A lone tryptophan stands out at the site examined here, on a small helical protein where arginines crowd close to it. A broad aromatic ring beside so much positive charge offers a binder two very different kinds of chemistry. The target is Tail assembly protein, whose name points to a role in building the tails of bacteriophages. The sequence used may be only one domain of it.

Target sequence: MIITTKDLQPVSYCARGARRWFAEHGLDWSKFVFEGLPEEDILATGDPMAIKLVEEARRRAAEEDK

The tryptophan is W29. Nearby are the arginines R16, R19 and R20, the greasy side chains V33 and F34, and the acidic D28 and E35. The binder is an antibody Fv, made of a heavy-chain domain (VH) and a light-chain domain (VL), each numbered sequentially from its first residue.

Starting design, VH followed by VL: VH: DVKLVESGGGLVKLGGSLKLSCAASGFTFNEYDMSWVRQTPEKRLELVATIAGGGSYIYHPDTMKGRFTISRDNAKNTLYLQMSSLKSEDTALYYCARLIIDSEDDEDYWGQGTTLTVSS VL: DVVMTQTPLSLPVSLGDPASISCRSSQSVLNYFGDNALHWYLQKPGQSPKLLIYKASNRASGVPDKFSGSGSGTDFTLKISRVEAEDQGVYFCSQTRYLPITFGGGTKLEIK

The predicted pose of the binder on its target:
């Protein structure tokens, strides 16, 4: 699943906080903004916030299938 | 103060090559995406390339792919544009720029530009 | 690519009169942070472009309040309340929502 900036809104990240978090964990912010990142890359950080982000994105995707 | 100073422009024959440089100062260079934007003789502005702060994400518009390569040296605070297989339509003023692309960005900066003229 | 269409291409204005420039994008430039990624520049003769308005409506540092931006999605307007000689030049809009970043064709503002 590709995670995009759309998925930041439900977990209450602001752009500045998200940019800083991405930099701290070696994730490419510009690629995320323009293309998104695979959930595997985000989960590979091992950070609890990565899990929260991906789980919320999966929940929203499941709701849209209904 | 933020400064962006381009260099390396000049007169080049069709099919030739040239490398542009941009010396950056006044900000933490490796934290910002950098771009090359050119202005044609008709005064139209076109993105040439963008490179992410860490250098791992690079974008070239389709018309530039294979001929132009953006790169950066974060240790030297320098942005580069390697150009090859030059065509007459590449004649332009080339700007080094730090553009607004992030929701938290509120500033952008442009250098004075360096001129490339491609002659037959 | 997102096409940015500016009107008018040429804008002669009497000294002290207001001016208005339109920019239309071929698709919405509203991002998921709630920002319109649409920016306005002035390029004076012999100079590089200088940011006037960012994210549709925010004045850049040092820009006089006679410049204002408005609009959302695909339709944007730059207004100058009282045109002075130093306001002459070419005005550009640009969008940064999508790659490639694209620019409008420019509007040349001149005192008539």
């Amino acid at each position: 699943m590709i995670i995009t900036t759309k998925d930041l809104q439900p977990v209450s990240y602001c752009a500045r906080g998200a940019r800083r978090w991405f930099a701290e964990h070696g994730l490419d912010w510009s690629k995320f903004v323009f293309e998104g990142l695979p959930e595997e890359d985000i989960l590979a950080t091992g950070d609890p916030m990565a899990i929260k982000l991906v789980e919320e994105a999966r929940r929203r995707a499941a709701e849209e299938d209904k | 103060d933020v400064k962006l100073v381009e260099s390396g422009g000049g007169l080049v024959k069709l099919g030739g090559s040239l490398k542009l440089s941009c010396a950056a100062s006044g900000f933490t260079f490796n934290e910002y995406d950098m771009s090359w934007v050119r202005q044609t003789p008709e005064k139209r502005l076109e993105l040439v390339a963008t490179i992410a702060g860490g250098g791992s994400y690079i974008y070239h518009p389709d018309t530039m792919k294979g001929r132009f390569t953006i790169s950066r040296d974060n240790a030297k605070n320098t942005l580069y544009l390697q150009m090859s297989s030059l065509k007459s339509e590449d004649t332009a003023l080339y700007y080094c720029a730090r553009l607004i692309i992030d929701s938290e960005d509120d500033e952008d900066y442009w250098g004075q530009g360096t001129t490339l003229t491609v002659s037959s | 690519d997102v096409v940015m269409t500016q009107t008018p291409l040429s804008l002669p204005v009497s000294l002290g009169d207001p001016a208005s420039i339109s920019c239309r994008s071929s698709q919405s430039v509203l991002n998921y942070f709630g920002d319109n990624a649409l920016h306005w520049y002035l390029q004076k003769p012999g100079q590089s472009p200088k940011l006037l308005i960012y994210k549709a409506s925010n004045r850049a540092s040092g820009v006089p309040d006679k410049f204002s931006g408005s609009g959302s999605g695909t339709d944007f307007t730059l207004k100058i309340s009282r045109v002075e000689a130093e306001d002459q030049g070419v005005y550009f809009c640009s969008q940064t929502r999508y790659l490639p970043i694209t620019f409008g064709g420019g509007t040349k503002l001149e005192i008539k």

Every structure described here, and every gain, loss or tie, is a computed estimate, not a measurement. Whether any of these designs really binds is unknown. Each design was compared with the best one so far, called the working design.

## VH S103Y/VL Y32E

This design put a tyrosine in place of S103 in CDR-H3 and a glutamate in place of Y32 in CDR-L1. Of the two, the working design was predicted to be the better binder, so neither replacement was kept. The modelling gave no trustworthy placement of the antibody before or after, so there are no contacts to explain the result. In chemical terms, S103Y added a bulky ring, while Y32E exchanged a ring for a negative charge.

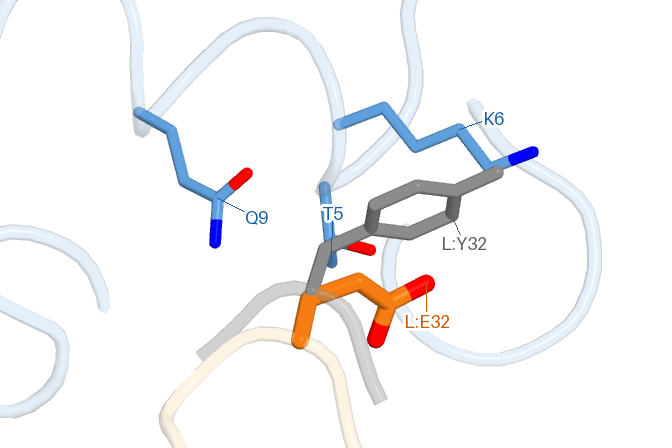
Close-up of VL Y32E, with the old side chain in gray, the new one in orange and target residues T5, K6 and Q9 in blue. Only one of the repeated predictions is pictured each time, with dashes for its possible hydrogen bonds; some don't hold up in repeat predictions, and the text doesn't count them.

## VH D102W/VL F33S

Here D102 in CDR-H3 became tryptophan and F33 in CDR-L1 became serine. Incorporating the pair was predicted to reduce affinity, and the working design stood. Again neither version had a reliable modelled placement. One replacement removed an acid and the other an aromatic ring. Either loss could matter on a target surface with both arginines and exposed greasy residues, but this design cannot separate them.

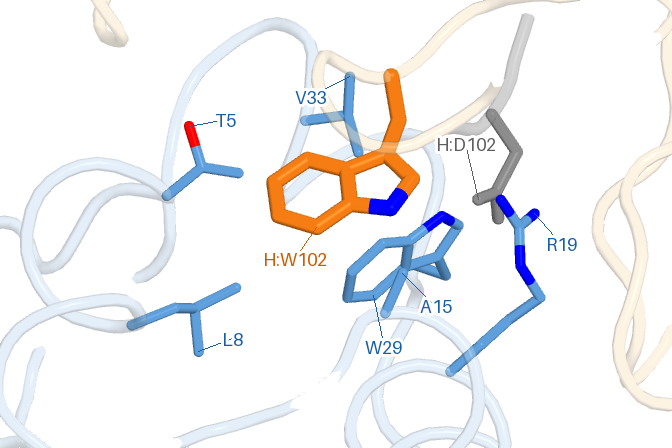
Close-up of VH D102W, with target residues T5, L8, A15, R19, W29 and V33 drawn.

## VH Y57Q/VH D102V

Both replacements were in the heavy chain: Y57 in CDR-H2 became glutamine, and D102 became valine. Carrying them, the binder was probably weaker than the working design, by prediction, and they were dropped. No dependable contacts were available on either side of the comparison. Valine, like the tryptophan tried before it, lacks the negative charge of D102, which may be part of the reason. The loss of the Y57 ring is an equally open possibility.

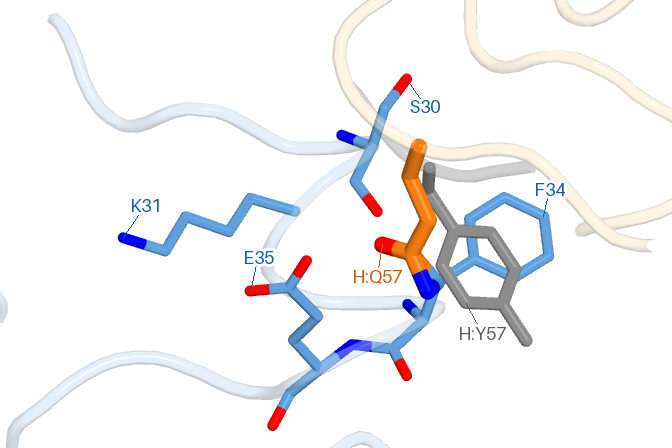
Close-up of VH Y57Q, with the old binder laid onto the new pose and target residues S30, K31, F34 and E35 drawn.

## VH D33S/VL Y32F

D33 in CDR-H1 became serine, and VL Y32 became phenylalanine. Predicted affinity for the target decreased relative to the working design, which therefore carried on unchanged. With no settled placement for either version, the contacts cannot say why. Y32F is a subtle change that keeps the ring and removes only its hydroxyl. D33S is more drastic, since it removes a negative charge.

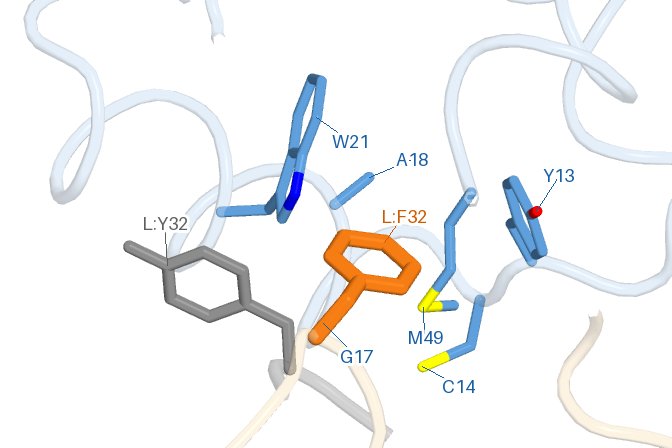
Close-up of VL Y32F, with the old binder laid onto the new pose and target residues Y13, C14, G17, A18, W21 and M49 drawn.

## VL Y32G/VL F33N

Two neighbouring aromatics in CDR-L1 were replaced together, Y32 by glycine and F33 by asparagine. Scored against the working design, this one was judged the worse predicted binder, and both aromatics stayed. The modelled placement remained unreliable throughout. A plausible reason is that the loop lost two rings at once, leaving little greasy surface at its tip.

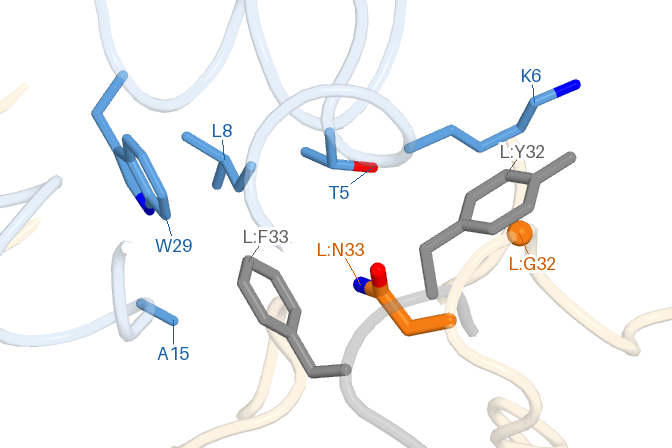
Close-up of VL F33N and VL Y32G, with target residues T5, K6, L8, A15 and W29 drawn.

## VH S56N/VL Y32W

S56 in CDR-H2 became asparagine, and VL Y32 became tryptophan. Of the two, neither was predicted to be the better binder; they came out about the same, and the working design was left as it was. No trustworthy contacts existed to compare. Both replacements were conservative in character, one polar residue for another and one aromatic for another, which fits a neutral estimate.

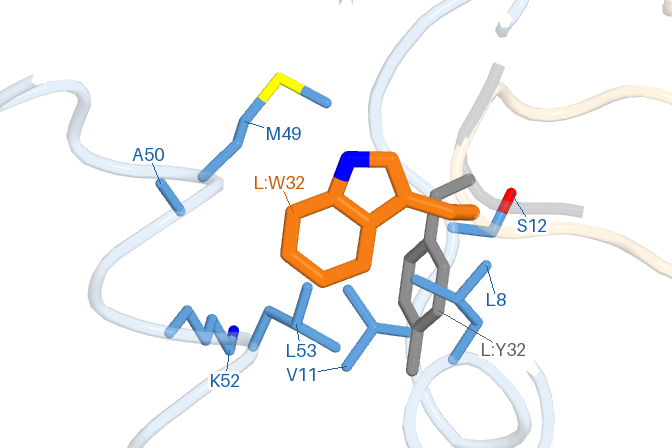
Close-up of VL Y32W, with the old binder laid onto the new pose and target residues L8, V11, S12, M49, A50, K52 and L53 drawn.

## VH D33E/VL Y98A

D33 in CDR-H1 became glutamate, one carbon longer with the same charge, and Y98 in CDR-L3 shrank to alanine. Incorporating the two was predicted to boost affinity by a large margin, and both were carried forward. The modelling now settled on a placement it could support. In it, E33 formed a salt bridge with the target's R19 and rested against S30, while A98 made only slight contact with F34. The extra reach of glutamate may have helped it meet R19, but the two replacements arrived together, so the credit cannot be divided.

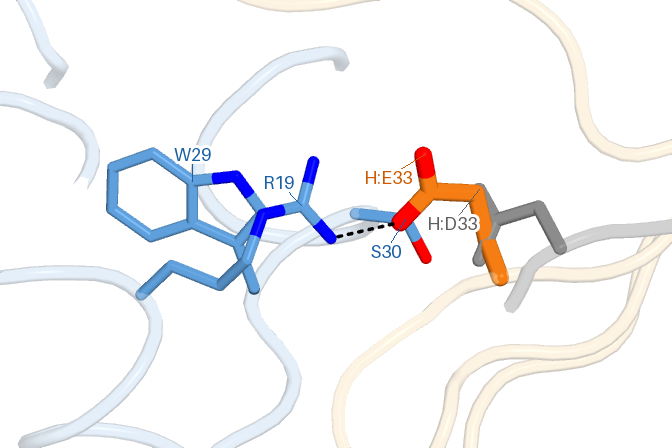
Close-up of VH D33E, with target residues R19, W29 and S30 drawn.

## VH E31Q/VL L99F

E31 in CDR-H1 became glutamine, and L99 in CDR-L3 became phenylalanine. Carrying these, the binder was probably much weaker than the working design, by prediction, and neither was kept. Beforehand, E31 made a hydrogen bond to R19 through its backbone and lay against R19 and R20, while L99 lay against F34. Afterward, the modelling offered no dependable placement at all. Glutamine is close to glutamate in size but uncharged, so a lost attraction to the arginines may have contributed.

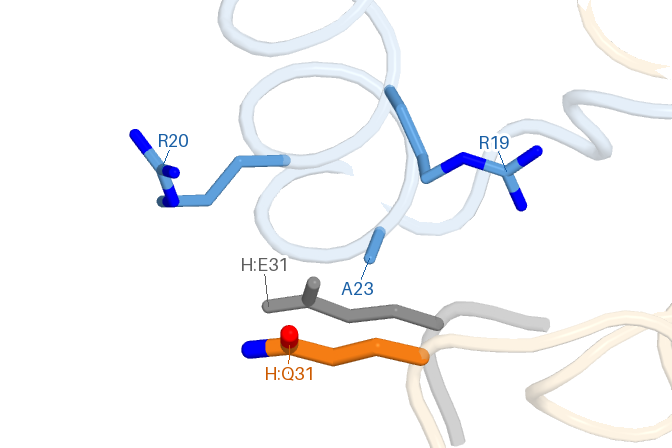
Close-up of VH E31Q, with the variant laid onto the earlier design's pose and target residues R19, R20 and A23 drawn.

## VH N30R/VH G54F

N30 in CDR-H1 became arginine, and G54 in CDR-H2 became phenylalanine. Predicted affinity fell far below that of the working design, which was retained. N30 had shown no lasting contact with the target, and G54 only a glancing one with D28, so the old contacts do not explain so large a drop. With the replacements in place, no reliable pose remained. One possibility is that another positive charge was unwelcome near a site already rich in arginine.

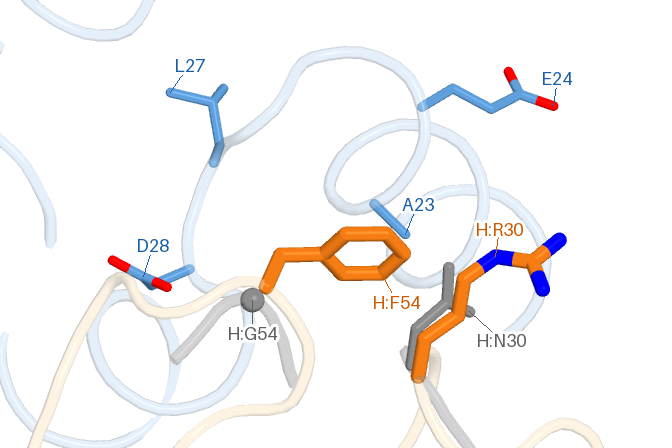
Close-up of VH G54F and VH N30R, with the variant laid onto the earlier design's pose and target residues A23, E24, L27 and D28 drawn.

## VH Y32W/VL L99A

Y32 in CDR-H1 became tryptophan, and VL L99 became alanine. Scored against the working design, this one was judged the better predicted binder, and both replacements were carried forward. Y32 had rested on R19; W32 covered both R16 and R19. At VL 99, the smaller alanine still touched F34, and VH Y59 newly reached that residue too. The larger aromatic surface of tryptophan over the arginines may have helped, though the share owed to L99A is unknown.

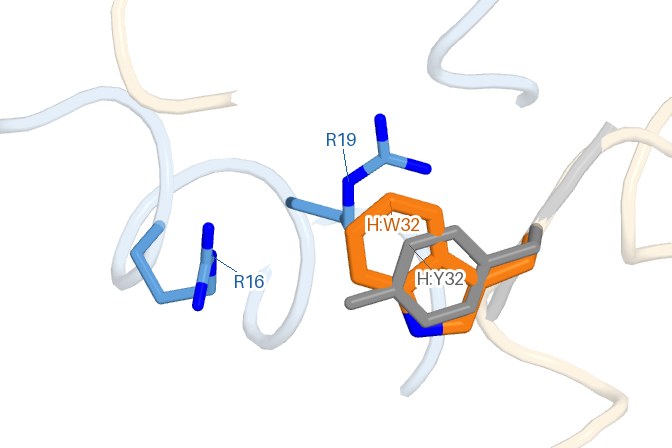
Close-up of VH Y32W, with target residues R16 and R19 drawn.

## VH Y59N/VH D105Q

Y59 in CDR-H2 became asparagine, and D105 in CDR-H3 became glutamine. Of the two, the new design was predicted to be the better binder, and it became the working design. Its contacts do not explain why. Y59 had lain against F34, which N59 only grazed. D105 had formed salt bridges with R16 and R19, whereas Q105 kept just a hydrogen bond to R19. A backbone-to-backbone hydrogen bond between VL Y32 and the target's K6 also disappeared.

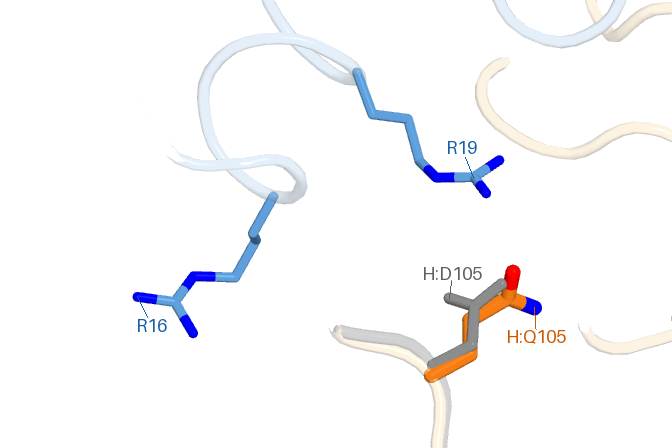
Close-up of VH D105Q, with target residues R16 and R19 drawn.

## VH W32Y/VL A98H

W32 in CDR-H1 went back to tyrosine, and A98 in CDR-L3 became histidine. Incorporating this pair was predicted to reduce affinity severely, so W32 and A98 stayed. The direct contacts hardly moved: position 32 still rested on R19, and position 98 still just met F34. What vanished was a hydrogen bond from the side chain of VH E104 to the backbone of R16. Tyrosine's smaller aromatic surface may be part of the story, but the contacts do not account for the size of the loss.

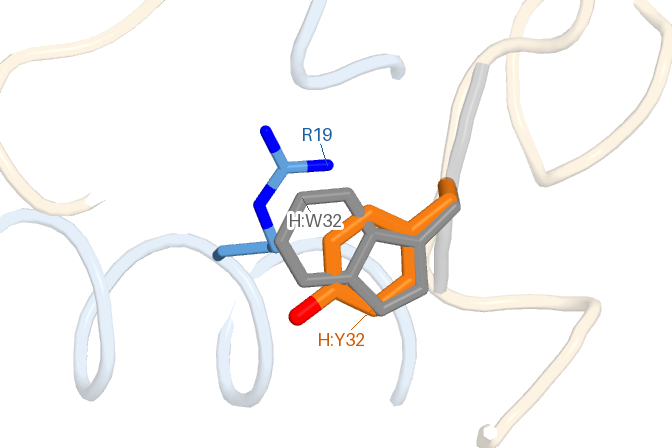
Close-up of VH W32Y, with target residue R19 drawn.

## VH S56A/VH Q105L

S56 in CDR-H2 became alanine, and Q105 in CDR-H3 became leucine. Carrying both, the binder was probably far weaker than the working design, by prediction, and they were discarded. Position 56 made the same faint contact with D28 either way. Position 105 changed more: Q105 had hydrogen-bonded to R19, while L105 only skimmed R16. The E104 hydrogen bond to the backbone of R16 was lost again, as was the contact of VL F33 with W29 and V33. Leucine's side chain cannot form hydrogen bonds, which probably suited this charged neighbourhood poorly.

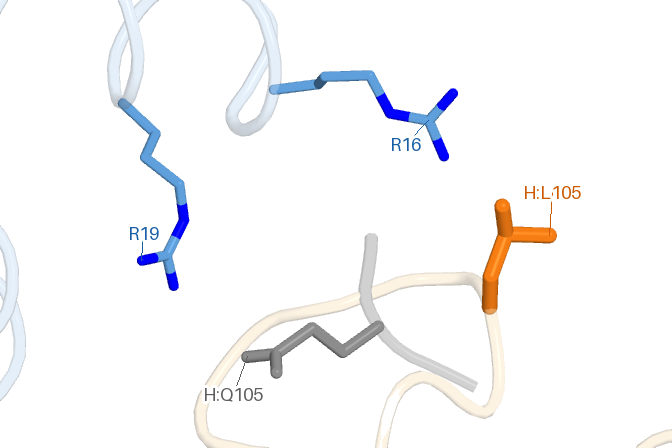
Close-up of VH Q105L, with target residues R16 and R19 drawn.

## VH A52R/VH D102L

A52 in CDR-H2 became arginine, and D102 in CDR-H3 became leucine. Predicted affinity decreased sharply against the working design, which kept its place. A52 had nestled against D28. D102 had done much more, with a salt bridge to R19, a hydrogen bond to W29 and close contact with A15 and W29. After the replacements, no dependable placement survived. Leucine cannot supply the charge that D102 offered R19, a likely contributor, although A52R was changed at the same time.

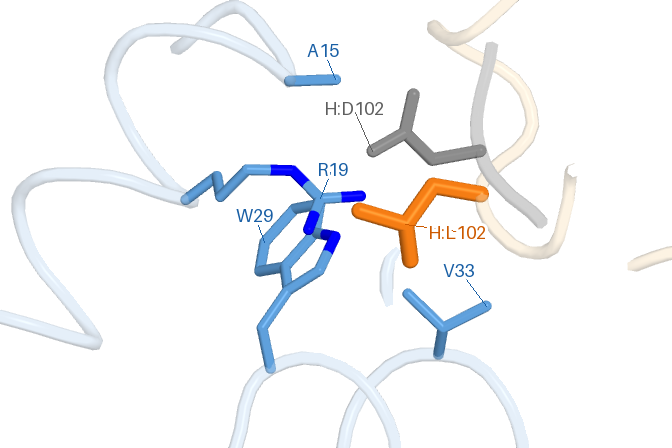
Close-up of VH D102L, with the variant laid onto the earlier design's pose and target residues A15, R19, W29 and V33 drawn.

## VH I101T/VL F33M

I101 in CDR-H3 became threonine, and VL F33 became methionine. Scored against the working design, this one was judged a far worse predicted binder, and neither replacement was adopted. VH I101 had covered S30, V33 and F34, but T101 kept only F34. VL F33 had touched T5, A15, W29 and V33, but M33 kept only T5. Contacts from VH E31 to A23, D102 to A15 and E104 to R16 also went. New hydrogen bonds from S56 to D28 and from E104 to the backbone of A15 did not make up for this in the estimate. Reduced greasy and aromatic contact is the likeliest reason.

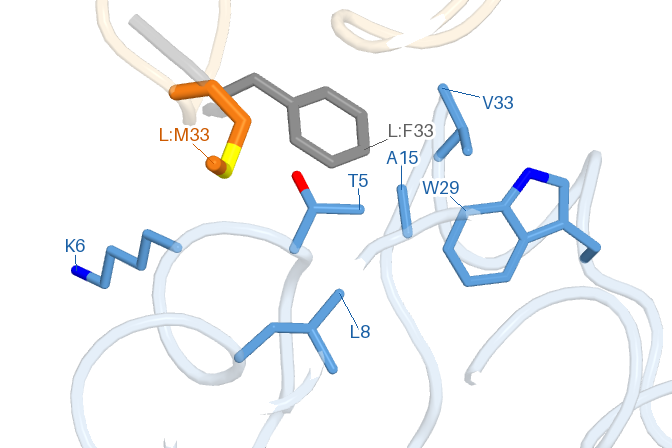
Close-up of VL F33M, with target residues T5, K6, L8, A15, W29 and V33 drawn.

## The overall best

The best predicted design was the one that gained Y59N/D105Q. Relative to the start it carries VH Y32W, D33E, Y59N and D105Q, with VL Y98A and L99A. It was predicted to be a far better binder than the starting design, with a confidently modelled interface.

Final design, VH followed by VL: VH: DVKLVESGGGLVKLGGSLKLSCAASGFTFNEWEMSWVRQTPEKRLELVATIAGGGSYINHPDTMKGRFTISRDNAKNTLYLQMSSLKSEDTALYYCARLIIDSEQDEDYWGQGTTLTVSS VL: DVVMTQTPLSLPVSLGDPASISCRSSQSVLNYFGDNALHWYLQKPGQSPKLLIYKASNRASGVPDKFSGSGSGTDFTLKISRVEAEDQGVYFCSQTRAAPITFGGGTKLEIK

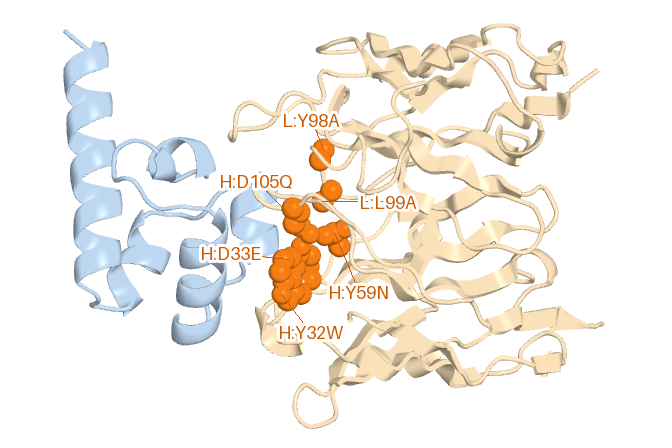
The whole final complex, with the target in pale blue, the binder in pale orange and the side chains that differ from the start as orange spheres.

## What this target wants from a binder

The predictions favor a heavy chain that brings negative charge to R19. Acids at VH 31, 33 and 102 suit that role. Every uncharged replacement tried there was predicted to be worse, though always alongside a second change. Charge is not needed everywhere: glutamine at VH 105 was part of an improvement, while leucine there was part of a large loss. VH 32 favors a broad aromatic, with tryptophan ahead of tyrosine in both paired comparisons.

Around W29, V33 and F34, the predictions favor greasy contact. That means phenylalanine at VL 33, where serine, asparagine and methionine all accompanied losses, and isoleucine at VH 101. Tyrosine at VH 57, which touches D28, S30, K31 and E35 in the final model, also looks worth keeping. At VL 32, tyrosine is a sensible choice and tryptophan appeared tolerable.

Small residues look safest at VL 98 and 99, beside F34, and at VH 52 and 54, near D28. The things to avoid are removing acids that face the arginines, adding positive charge at VH 30, and trimming the aromatic and greasy core. Since replacements were always tested in pairs, each of these lessons is a lead to be tested singly.